Mutating a minibinder against PTRHD1

The target is the putative peptidyl-tRNA hydrolase PTRHD1.

Target sequence: MHRGVGPAFRVVRKMAASGAEPQVLVQYLVLRKDLSQAPFSWPAGALVAQACHAATAALHTHRDHPHTAAYLQELGRMRKVVLEAPDETTLKELAETLQQKNIDHMLWLEQPENIATCIALRPYPKEEVGQYLKKFRLFK

Starting binder: MNLDHLSRRGQEAYLEISELEVTDKISRAKRVKAELKRELAELNASGANDKAARARRAQLRKNIAFVDKKLDIYFKFRAEVRRMLRELRA

None of these binders was made or assayed, so the structures and binding effects are all predictions.

1. K25W changed a lysine in the binder's first helix. In the starting design, which served as the first parent, it formed salt bridges with target E110 and E113, packed against E113 and hydrogen-bonded to the Q111 backbone. Computed binding went down sharply, and the mutant could not be placed reliably on the target. Tryptophan removed the positive charge and probably suited this acidic patch poorly, being large and mostly nonpolar.

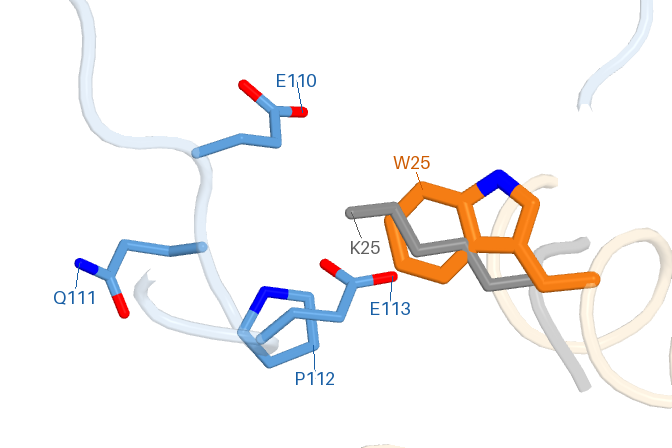
K25W near target E110, Q111, P112 and E113, with the old side chain in gray, the new one in orange and target residues in blue. The close-ups each come from a single predicted structure, whose polar contacts are dashed; only those that persist from model to model count as bonds in the text.

2. K25E reversed the charge of the same lysine, the partner of target E110 and E113. Again computed binding went down a long way, with no dependable binding geometry. A carboxylate facing two glutamates would be expected to repel them.

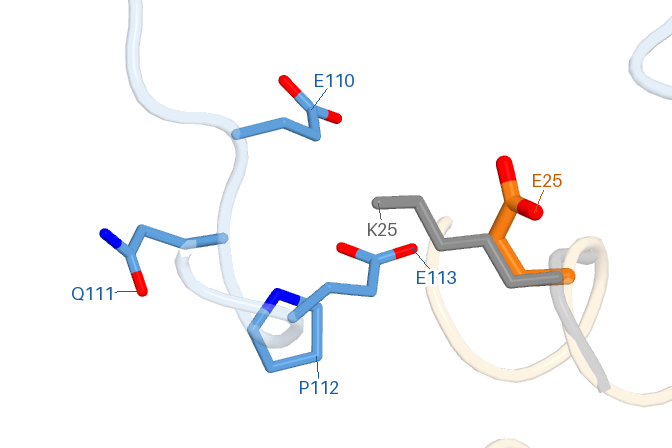
K25E overlaid on the parent's pose, beside target E110, Q111, P112 and E113.

3. F66V+V67T altered neighbors in the binder's second helix. F66 had packed against target P39 and F40, while V67 only grazed P39. The pair sent computed binding steeply down and left the docking uncertain. Less nonpolar surface facing P39 is one possible cause, but neither mutation could be blamed individually.

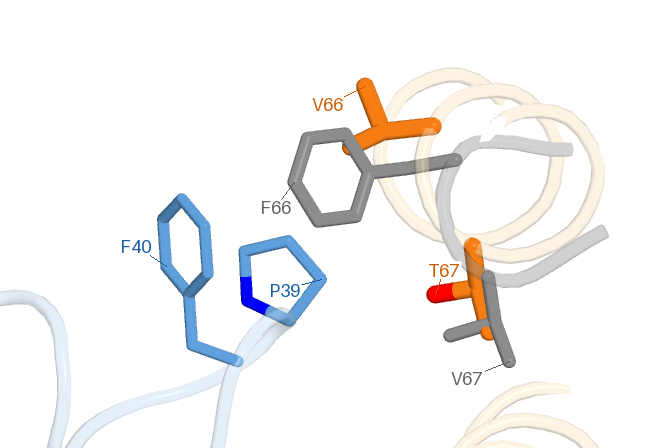
F66V+V67T with target P39 and F40.

4. R28I+F66E replaced a first-helix arginine that lay against target P43, along with the phenylalanine covering target P39 and F40. Computed binding went down, and no trustworthy complex emerged. Glutamate beside nonpolar rings may have been costly, or isoleucine may have been too short to reach P43.

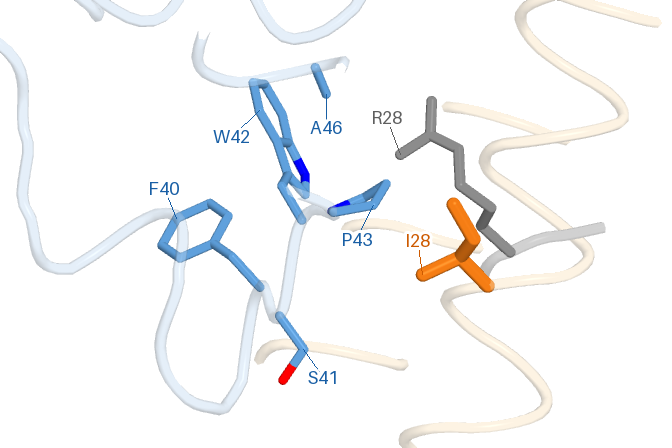
R28I with target F40, S41, W42, P43 and A46.

5. K70L changed a second-helix lysine that made only glancing contact with target E113 and I115. Computed binding went up substantially, and this mutant became the parent. The leucine packed against E113. A lysine near a glutamate can look useful, but this one had formed no salt bridge. Leucine probably filled the space better, without the cost of partly burying a charge.

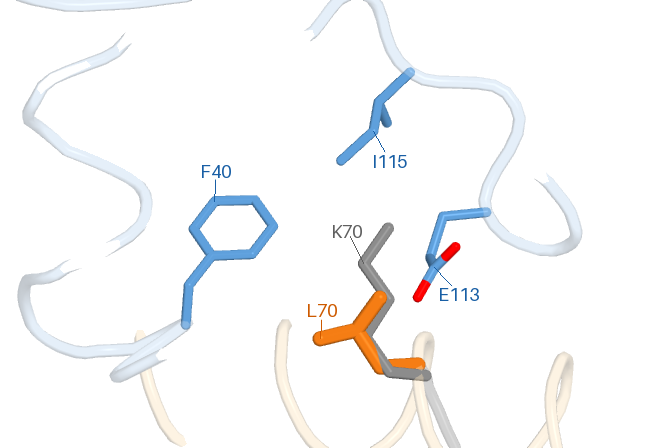
K70L with target F40, E113 and I115.

6. K25N+F66V was built on the L70 parent, where K25 still paired with target E110 and E113, and F66 rested on target P39 and F40. Computed binding went up, so both mutations were carried forward. N25 only brushed E113, and V66 kept the P39 contact but not the one with F40. The salt bridges were therefore dispensable in this background, perhaps because small, neutral asparagine avoided both tryptophan's bulk and glutamate's charge. F66V had also been part of mutant 3, so its effect may depend on its neighbors. The lost contacts do not explain the gain, and neither mutation can take sole credit.

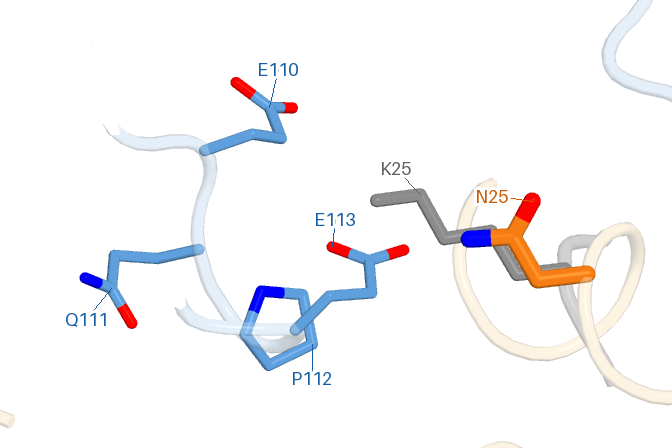
K25N with target E110, Q111, P112 and E113.

7. V66F+I73W restored the phenylalanine where V66 touched target P39, and enlarged a second-helix isoleucine that sat against target P112 and E113. Computed binding went down heavily, with no convincing placement of the binder. Two large aromatics may have crowded the contact face, although their separate effects were unknown.

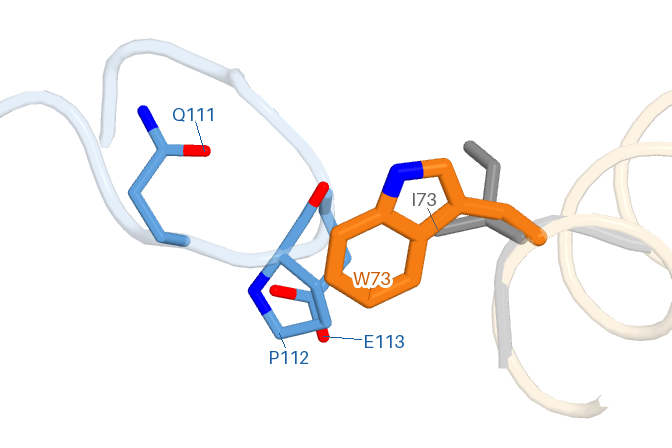
I73W overlaid on the parent's pose, beside target Q111, P112 and E113.

8. E21M swapped a first-helix glutamate that had no persistent contact with the target. Computed binding stayed about level, and the parent was kept. Methionine found no partner either, which probably explains why removing the charge mattered so little.

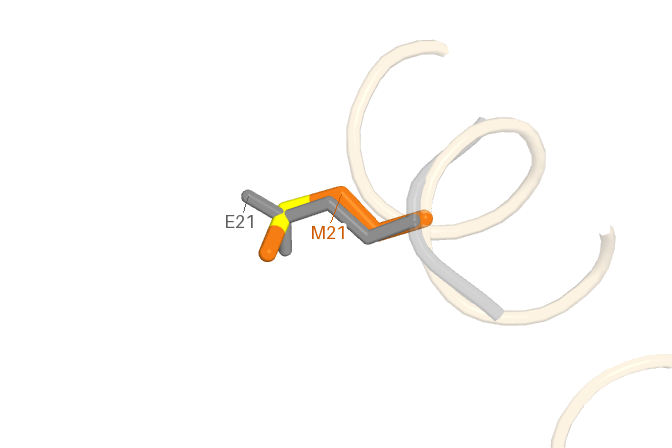
E21M, with no target residue near enough to be drawn.

9. F77I replaced a second-helix phenylalanine that packed against target P112. With this mutant, computed binding went down. Isoleucine still reached P112, so the difference presumably lay in the quality of the contact. A flat aromatic face can stack against a proline ring in a way that a branched aliphatic side chain cannot.

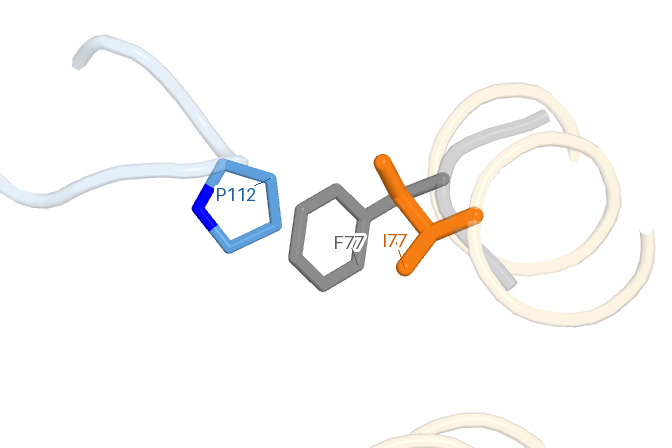
F77I with target P112.

10. V32I+L70A changed one residue in each contacting helix. In the parent, V32 leaned on target P39, and L70 packed against target F40 and E113. Down went computed binding. I32 touched target S41 instead of P39, A70 made no lasting contact, and binder V67 lost its packing on P39. Trimming the leucine plausibly left a gap, consistent with its benefit in mutant 5, but V32I may also have contributed.

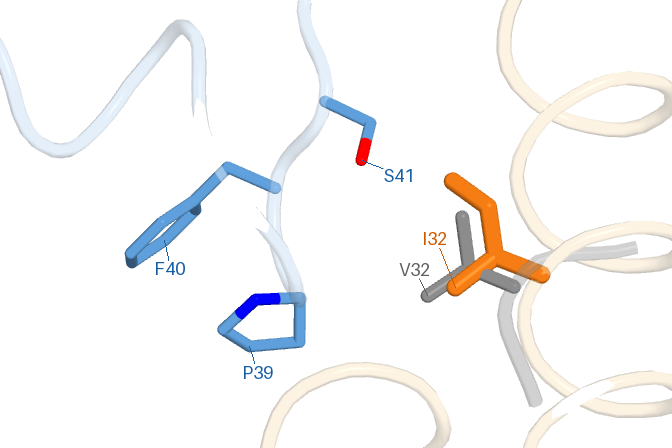
V32I with target P39, F40 and S41.

11. D50S changed an aspartate in a binder loop that did not regularly touch the target. Computed binding was essentially unchanged, and the mutation was not kept. Serine made no regular contact either, so this position seemed to have little bearing on the interface.

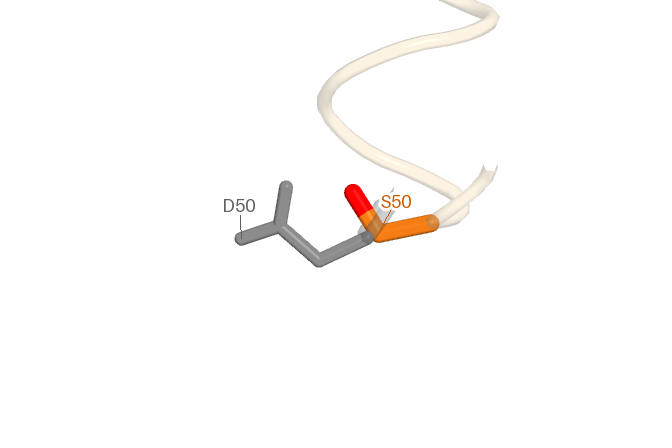
D50S, with no target residue within drawing range.

12. N63L put a nonpolar side chain of similar size in place of a second-helix asparagine that rested on target P39. The result was that computed binding went down. Leucine kept the P39 contact, but binder L70 no longer packed against target E113. The substitution may have shifted how the helix lay, costing a contact two turns away.

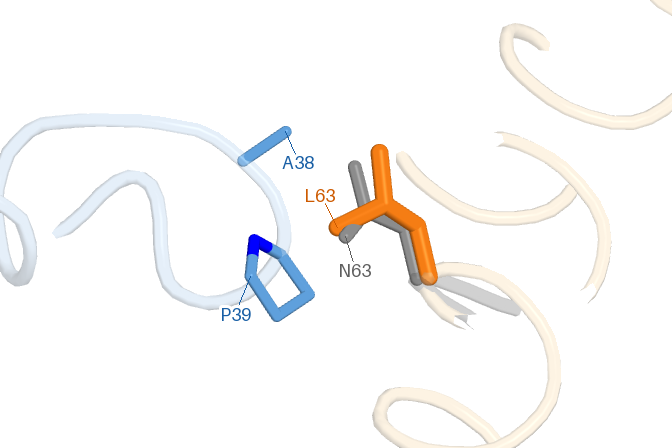
N63L with target A38 and P39.

13. N63Y tried an aromatic ring in place of that same asparagine on target P39. Computed binding hardly moved, so N63 stayed. Tyrosine touched target A38 as well as P39, but the extra contact brought no clear benefit. Size alone evidently did not explain the leucine result, and side-chain shape or a polar group may matter more here.

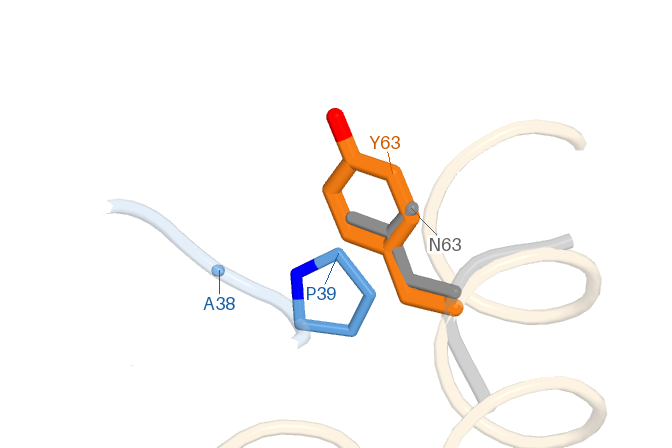
N63Y with target A38 and P39.

14. V67I added one carbon to a second-helix valine that packed against target P39. Computed binding held roughly steady, and the parent remained in place. Isoleucine made the same contact, probably because the two side chains are similarly branched and nonpolar.

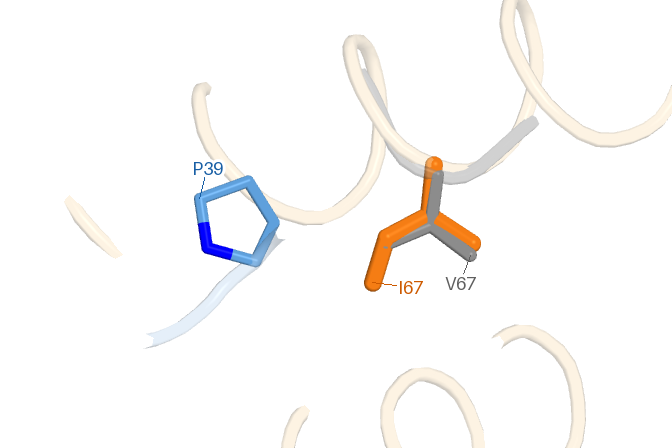
V67I with target P39.

15. V32L+F77W enlarged two binder residues, the valine on target P39 and the phenylalanine on target P112. Together they brought computed binding down. Both new side chains kept their proline partners, so the contacts offer no clear explanation. The added bulk may have fitted less well at either site.

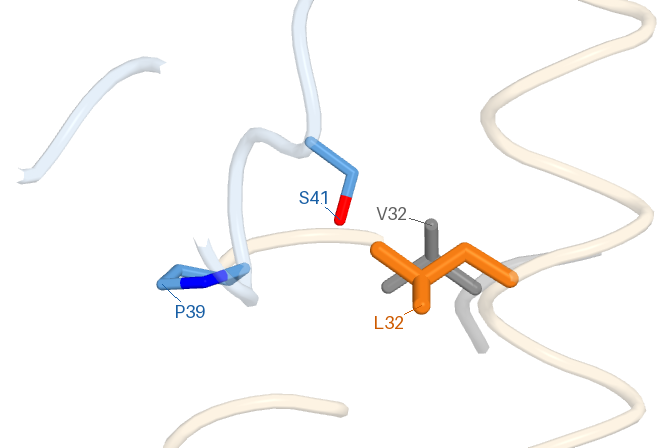
V32L with target P39 and S41.

16. L70W placed a tryptophan where the binder's leucine packed against target F40 and E113. Computed binding went down by a wide margin. The tryptophan retained both partners and also reached target W42 and I115, yet touching more residues did not help. With lysine, alanine (alongside V32I) and tryptophan all faring worse than leucine, the site appeared to suit a medium-sized nonpolar side chain.

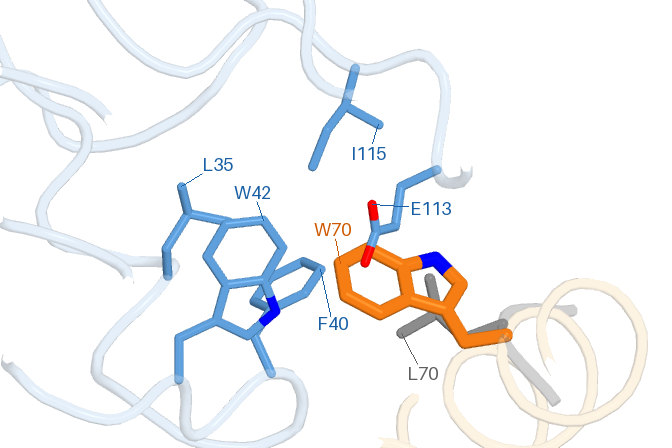
L70W with target L35, F40, W42, E113 and I115.

The best design overall was mutant 6, carrying K25N+F66V+K70L. Its computed binding was far above that of the starting design, and its interface was predicted with confidence.

Final binder: MNLDHLSRRGQEAYLEISELEVTDNISRAKRVKAELKRELAELNASGANDKAARARRAQLRKNIAVVDKLLDIYFKFRAEVRRMLRELRA

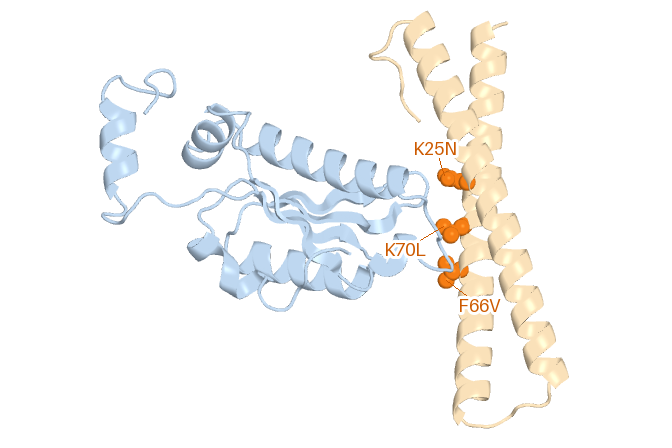
The final complex, with the target in pale blue, the binder in pale orange and the side chains that differ from the start as orange spheres.

For this target, the predictions favor mostly nonpolar packing against two loops. On the first, target P39 was surrounded by binder V32, N63, V66 and V67, while binder R28 lay against target P43. Compact side chains suited this cluster, although isoleucine at 67 and tyrosine at 63 were tolerated. On the second loop, binder I73, Y74 and F77 covered target P112, with I73 and Y74 also packing against target E113 and Y74 hydrogen-bonding to it. Phenylalanine was the preferred residue at 77. Binder L70 spanned the two loops, from target F40 to E113, and gave the only gain traceable to a single mutation.

The predictions favor keeping that leucine and, together with V66, a small neutral residue at binder position 25. They argue against tryptophan at 25 or 70, glutamate at 25, leucine at 63 and isoleucine at 77. Enlarging 66 and 73 together, or 32 and 77 together, was also unfavorable. The substitutions at 21 and 50, which made no sustained contact with the target, left computed binding about where it was.